Reshaping a minibinder against the Lentilactobacillus Veg protein

The binder covers a patch of the Veg protein made of beta strands and their neighbouring loops, with helices at the rim. The surface offers nonpolar side chains, exposed backbone and a few charges, and the 93-residue binder meets it with its first, third and fourth helices. All structures and binding effects here are computed, and none has been measured.

Target sequence: MPITLSVIKHKIDDHLGQHISVTSQIGRRKTATREGILRETFPAVFVVELDKDSSLNRVSYSYTDVLTKNIKIEFGANQTD

Starting binder: SSEALNRFFDALIELMSVPVDEMPKVMKRLKKVVRKYGKSKELAREFKEQTLKHIRAAKNVIEVSPEYAEPYKEVLRRLKELLAYIEEVEKKQ

Structure prediction before any mutation:
């Protein structure tokens, strides 16, 4: 079944306020993972409030990057012990 | 500094969320942050990267979301204006 931007946005909207882990490509064979709370969703991007250990308060990601698999998201996972 | 990036990001997201008639005020705040910090090559690079990311995202909204297309055409115009301003300030080093 083809996934569309509308399906991706709907899934993300349904998890507003939950913990989210976002893994993104930052270079050849390199990834970076950021964790936080899914605080806001906008038509173009969703916004994650990063854990206090991060120097940045918030970061945004595009729904298109999820669709093209430039980023991978995981919901509902709390930090493990 | 992380303060500069956080202030820039907050104002950038505000641009994406306010009514069209409020966008000039948000642009003024964005340009103020760029004037204060944008002579730093490292910060200018970060500001450009964030702006380009949101330009891409705004273009996608215009293509696929008819109910948001018109306000997001203005968002896109403002983001391109911002990108040009960042480059202008960066050149003045």
């Amino acid at each position: 079944m083809p996934i569309t931007l509308s399906v991706i946005k709907h899934k993300i909207d349904d998890h507003l306020g939950q913990h989210i882990s976002v893994t993104s490509q930052i270079g050849r064979r390199k990834t970076a993972t950021r964790e936080g709370i899914l605080r806001e969703t906008f038509p173009a991007v969703f916004v994650v409030e990063l854990d206090k250990d991060s120097s940045l308060n918030r970061v945004s990601y595009s729904y298109t990057d999820v669709l093209t698999k430039n980023i991978k998201i995981e919901f509902g996972a709390n930090q493990t012990d | 500094s992380s303060e500069a990036l956080n202030r820039f990001f907050d104002a950038l997201i505000e641009l994406m969320s306010v009514p069209v008639d409020e966008m000039p005020k948000v642009m003024k705040r964005l340009k103020k942050v760029v004037r204060k910090y944008g002579k730093s090559k490292e910060l200018a690079r970060e500001f450009k990267e964030q702006t380009l990311k949101h330009i891409r995202a705004a273009k996608n909204v215009i293509e696929v979301s008819p109910e948001y297309a018109e306000p997001y055409k203005e968002v896109l115009r403002r983001l391109k204006e911002l990108l040009a301003y960042i480059e202008e300030v960066e050149k003045k080093q």

Each round makes one or more swaps in the incumbent, the best design so far, and is judged against it.

1. What happens to binding when the binder carries L5V+F9L+N60L? Predicted binding deteriorates sharply, and the starting design stays. In that design, binder Leu5 rests on target Leu56, Phe9 spreads over target Val47, Arg58, Val59 and Ser60, and Asn60 hydrogen-bonds to target Thr64. The variant has no reliable pose, so its contacts cannot be read. Shrinking two nonpolar side chains while removing a polar link may be too much, but no single swap can be blamed.

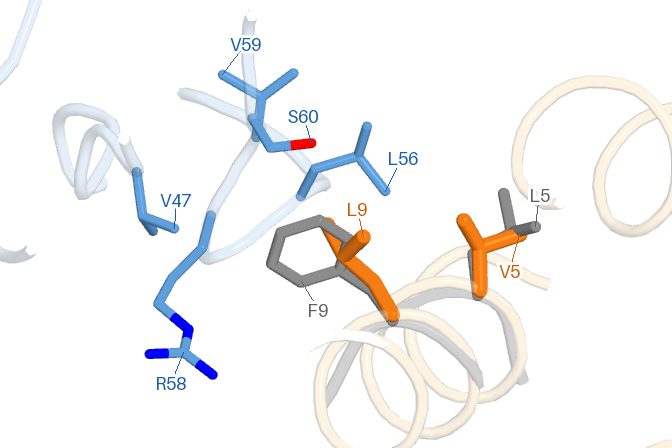
F9L and L5V, laid onto the earlier pose near target Val47, Leu56 and Arg58 to Ser60, with old side chains gray, new ones orange and target residues blue. The close-ups each come from a single predicted structure, whose polar contacts are dashed; the text follows the consensus of the predictions, so the two can differ.

2. How does N60M alter the way the binder recognises the target? Modelled recognition is essentially unchanged, so the incumbent stands. Binder position 60, on helix 3, gives up its hydrogen bond to target Thr64, and the methionine settles against target Leu5, which binder Val64 stops touching. One modest contact seems to replace another.

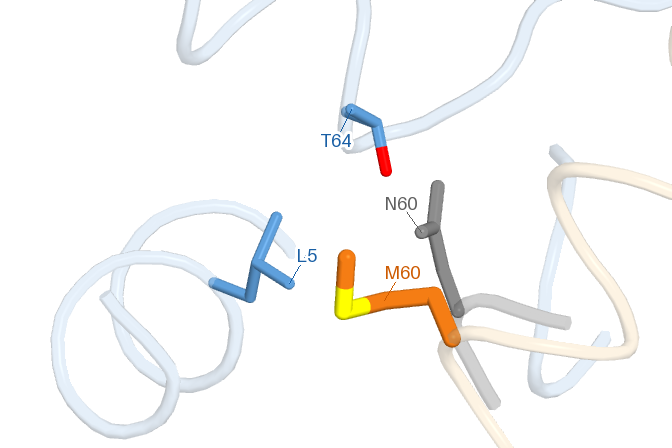
N60M beside target Leu5 and Thr64.

3. Does S2A strengthen or weaken the complex? The prediction is that it strengthens it, and the variant becomes the incumbent. Like the serine, binder Ala2 sits against target Ser55, but contacts shift further along helix 1. Binder Asn6 gains target Leu56, and Ile13 gains target Arg58 and Ser60, while Phe9 lets go of those two and Val47. Alanine favors a helix more than serine does, which may help this end seat well.

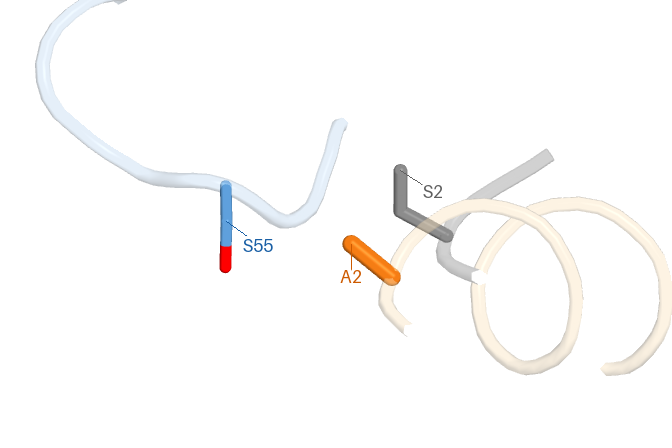
S2A next to target Ser55.

4. Does Y72A make this a better binder? No, a worse one by prediction, and it is dropped. Binder Tyr72, on helix 4, lies against Pro43 and Ala44 in a target loop, whereas alanine makes no lasting contact. Binder Ile13 also loses target Ser60. Aromatic rings sit well against proline, and a methyl group is probably too short to cover this loop.

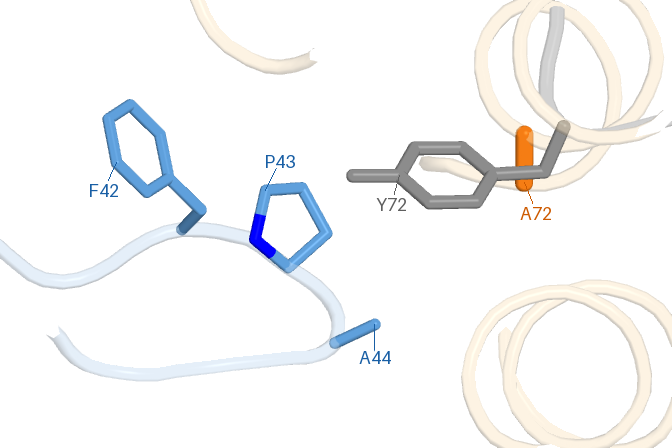
Y72A with target Phe42, Pro43 and Ala44.

5. Would the binder bind better or worse after L5I? Neither, as predicted binding is similar, and the leucine stays. Either side chain at binder position 5 meets target Leu56, so a branched nonpolar group of this size appears sufficient. Binder Phe9 regains target Val47, Arg58 and Ser60 as Ile13 releases the last two, an exchange with no evident net cost.

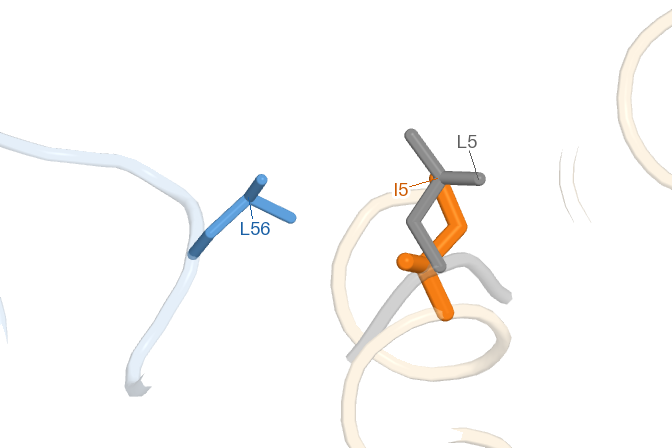
L5I against target Leu56.

6. Is N6E a gain or a loss for binding? Seemingly a loss, in the model, and it is not kept. Binder Asn6 hydrogen-bonds to the backbone of target Ser55 and Asn57 and rests against Leu56 and Asn57. Glutamate merely grazes target Arg58, and binder Ala2 comes away from target Ser55. An amide can both donate and accept hydrogen bonds, while the longer carboxylate only accepts, so it probably fits this backbone poorly.

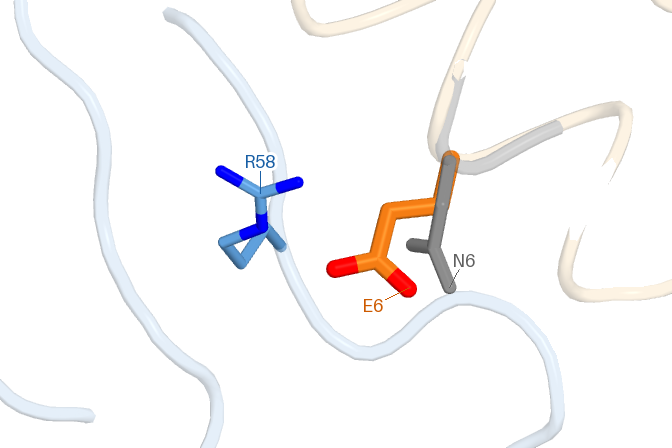
N6E near target Arg58, with the old binder laid onto the new pose.

7. What happens to binding with A2P? It is expected to deteriorate, so the alanine remains. Proline at binder position 2 still touches target Ser55. Binder Ile13 moves from target Arg58 and Ser60 to Phe42, and Phe9 takes over the vacated pair. A similar shift is harmless in round 5, so the contacts leave this loss unexplained, though the rigid ring may alter how helix 1 begins.

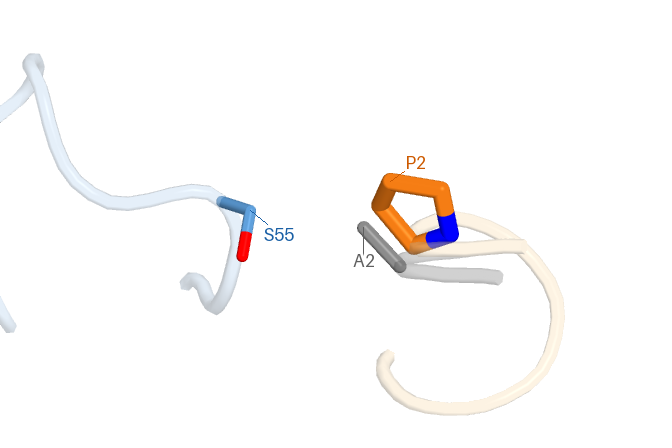
A2P next to target Ser55.

8. How does Y72F alter recognition of the target? Computed recognition worsens, and the tyrosine is retained. The ring at binder position 72 still covers target Pro43 and Ala44, yet on helix 1, binder Leu5 loses target Leu56 and Asn6 loses its backbone hydrogen bonds. New contacts by binder Phe9 and Ile13 do not compensate. The tyrosine hydroxyl may help set the overall pose, although it has no identified partner on the target.

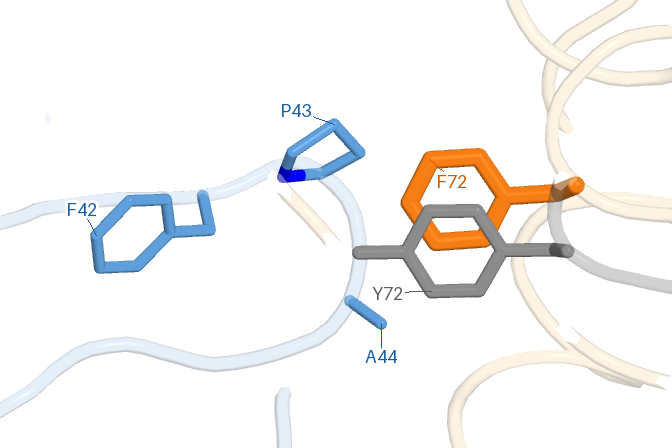
Y72F with target Phe42, Pro43 and Ala44.

9. Does E49R+K53M+V64T strengthen or weaken the complex? It is predicted to strengthen it, and all three swaps enter the incumbent. Binder Lys53 only brushes target Ser60 and Asp65, whereas Met53 lies against target Tyr61 and Ser62. Binder positions 49 and 64 have no persistent contact before or after. A flexible nonpolar chain beside an aromatic residue is a plausible source of the gain, but the swaps are not tested separately.

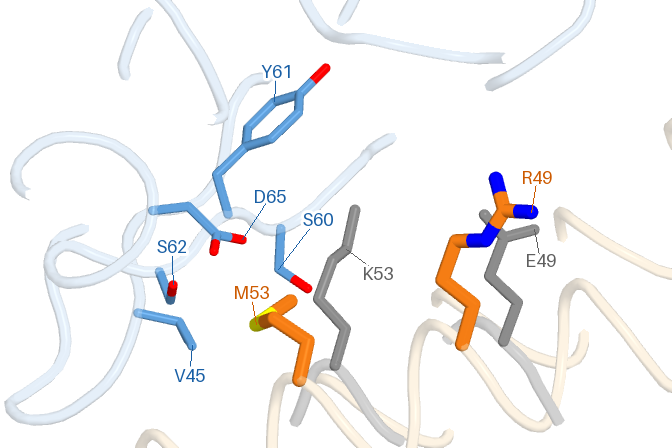
K53M and E49R with target Val45, Ser60, Tyr61, Ser62 and Asp65.

10. Does I13A+N60W+Y68M make a better binder? No, the prediction is a far worse one, and it is discarded. In the incumbent, binder Ile13 covers target Val47, Arg58 and Ser60, Asn60 grazes target Leu5, and Tyr68 rests on target Pro43. No dependable pose emerges for the variant. Alanine could leave a hollow over the target strands and tryptophan could crowd the rim, but the three effects cannot be untangled.

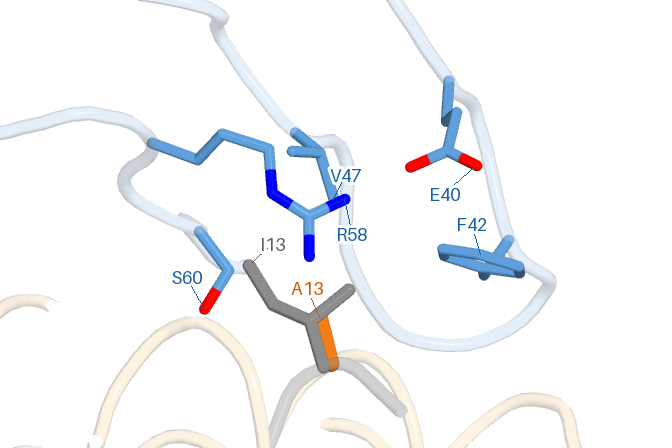
I13A, laid onto the earlier pose near target Phe42, Val47, Arg58 and Ser60.

11. Would the binder bind better or worse after M16H? Much better, according to the prediction, and this becomes the incumbent. Binder Met16, on helix 1, hardly reaches target Phe42 and Val45, while histidine sits firmly against both. No other contact changes. A flat, compact ring probably fits beside the phenylalanine and valine better than a flexible chain does, and this time the gain belongs to a single swap.

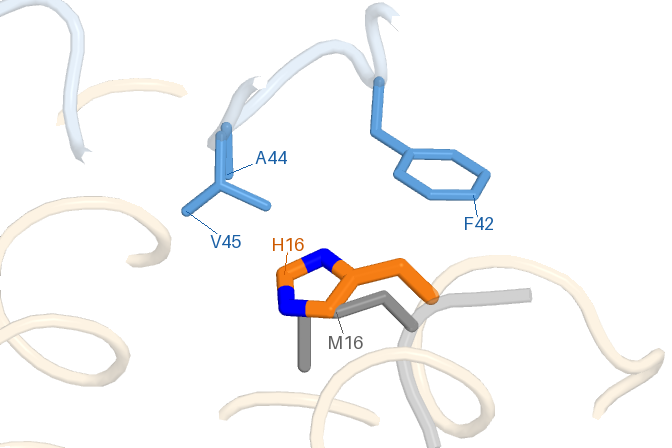
M16H with target Phe42, Ala44 and Val45.

12. Is F9I+D10E+N60E a gain or a loss for binding? Seemingly a wash in the model, so nothing is carried forward. Binder Phe9 rests on target Val59, but isoleucine only skims Leu56, Arg58 and Val59. Binder Glu10 keeps the aspartate's salt bridge to target Arg58 and also lies along that residue. Binder Glu60 turns a glancing contact with target Leu5 into a firm one and forms a salt bridge with target Lys9. These additions may offset the looser fit at binder position 9.

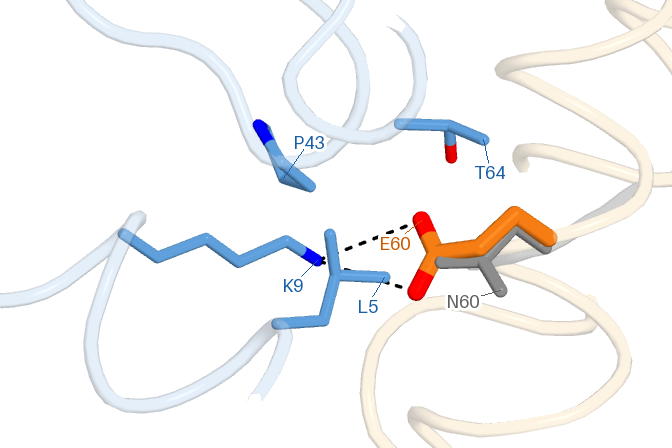
N60E with target Leu5, Lys9, Pro43 and Thr64.

13. What happens to binding when the binder carries L5F? It probably deteriorates, as modelled, and the incumbent holds. Binder Phe5 still meets target Leu56, but binder Asn6 loses that contact, and Phe9 replaces Ile13 on target Arg58 and Ser60. Since isoleucine is tolerated here, the likely trouble is the ring's bulk, which may nudge helix 1 out of place.

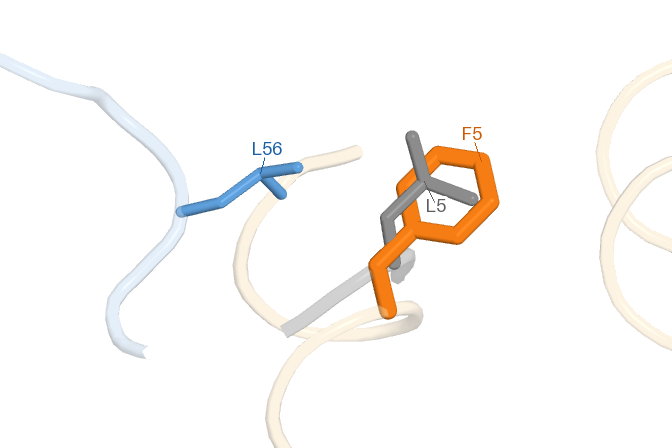
L5F against target Leu56.

14. How does Y68N alter recognition of the target? Predicted recognition stays about the same, and the tyrosine is kept. Binder position 68, on helix 4, touches target Pro43 with either side chain. A small polar residue seems enough here, perhaps because binder Val61 and Tyr72 also cover that proline.

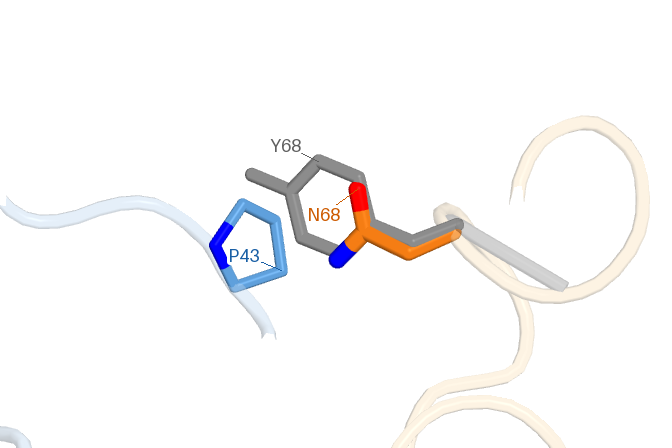
Y68N beside target Pro43.

15. Does N6L+F9T+A57S strengthen or weaken the complex? It weakens the computed complex and is set aside. Binder Leu6 touches target Asn57 but cannot make the asparagine's backbone hydrogen bonds, and Thr9 only grazes target Arg58 and Val59. Binder Ser57 keeps the alanine's contact with target Ala44 and adds a hydrogen bond to its backbone, while binder Arg56 gains a salt bridge to target Asp65. The losses on helix 1 appear to outweigh these gains, which agrees with round 6 without isolating the cause.

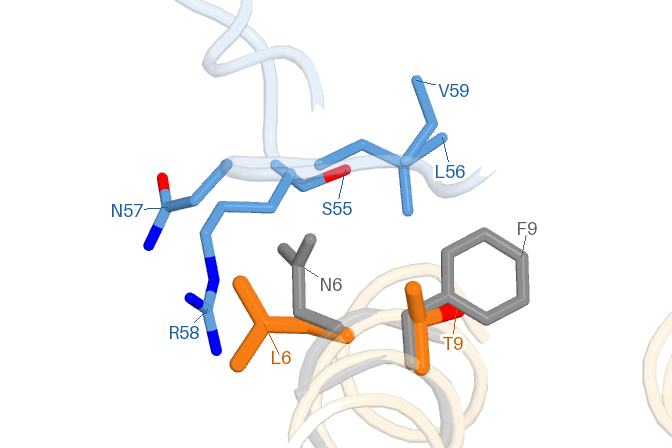
N6L and F9T along target Ser55 to Val59.

16. Does D10L make this a better binder? No, it is expected to be much the same, and the aspartate stays. Binder Asp10 forms a salt bridge with target Arg58, and leucine simply leans on that arginine. Arginine has a hydrocarbon stem as well as a charged tip, so nonpolar contact may stand in for the charge pair.

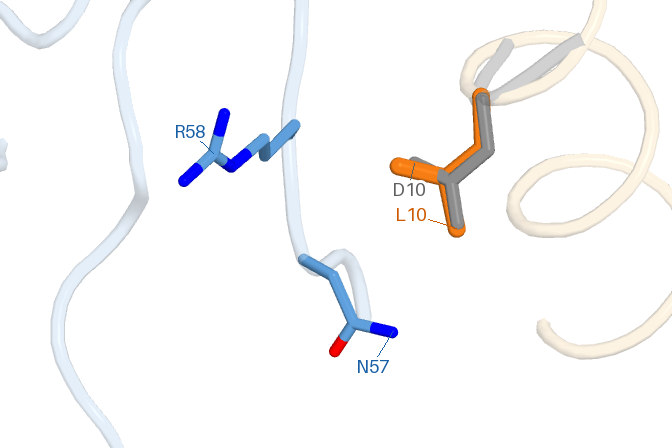
D10L near target Asn57 and Arg58.

17. Would the binder bind better or worse after D10E+I13V+V61A? Worse, the prediction says, and the incumbent is unchanged. Binder Glu10 holds no stable contact here, unlike in round 12. Binder Val13 keeps target Val47 and picks up Phe42 but loses Arg58 and Ser60, and Ala61 keeps target Ala44 but loses Pro43. A new hydrogen bond from binder Ser65 to target Lys9 does not make up the difference. Shortening two nonpolar side chains plausibly loosens the fit, though no swap is isolated.

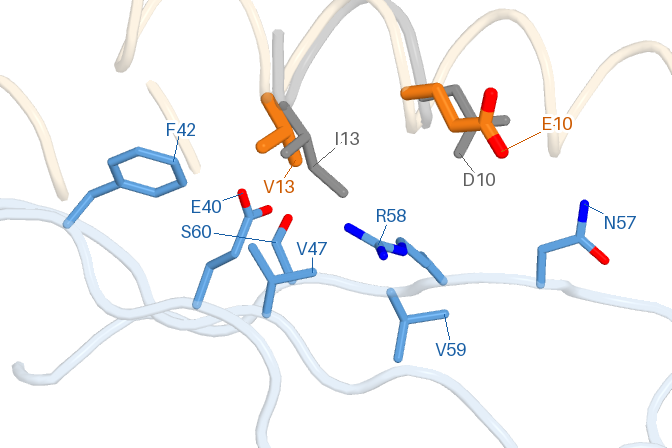
I13V and D10E with target Phe42, Val47, Arg58 and Ser60.

The best design carries S2A+M16H+E49R+K53M+V64T. It has a confidently modelled interface and is predicted to bind far better than the start.

Final binder: SAEALNRFFDALIELHSVPVDEMPKVMKRLKKVVRKYGKSKELAREFKRQTLMHIRAAKNVIETSPEYAEPYKEVLRRLKELLAYIEEVEKKQ

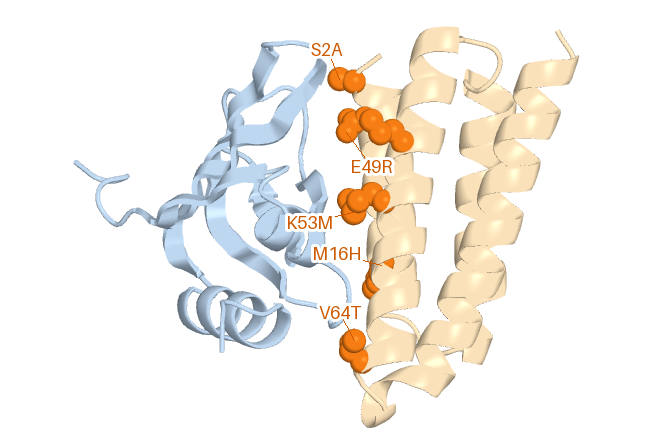
The final complex, with the target pale blue, the binder pale orange and side chains that differ from the start as orange spheres.

On the target loop from Phe42 to Val45, the predictions favor close cover by rings and nonpolar side chains. Histidine at binder position 16 gives the clearest gain, and position 72 prefers tyrosine to both alanine and phenylalanine. Binder Ser17, His54, Ala57 and Val61 complete the cover, with His54 also hydrogen-bonding to target Ser60.

Along target Ser55 to Asn57, they favor alanine at binder position 2, leucine or isoleucine at 5, and asparagine at 6 to hydrogen-bond with the backbone. Over the target strands they favor keeping binder Phe9 and Ile13 and placing Met53 against target Tyr61 and Ser62, although that evidence comes only from combined swaps.

Binder positions 10, 60 and 68 look more forgiving, accepting leucine, methionine and asparagine respectively. The predictions argue against proline at binder position 2, a bulky ring at 5, glutamate at 6, and shrinking several nonpolar contact residues at once.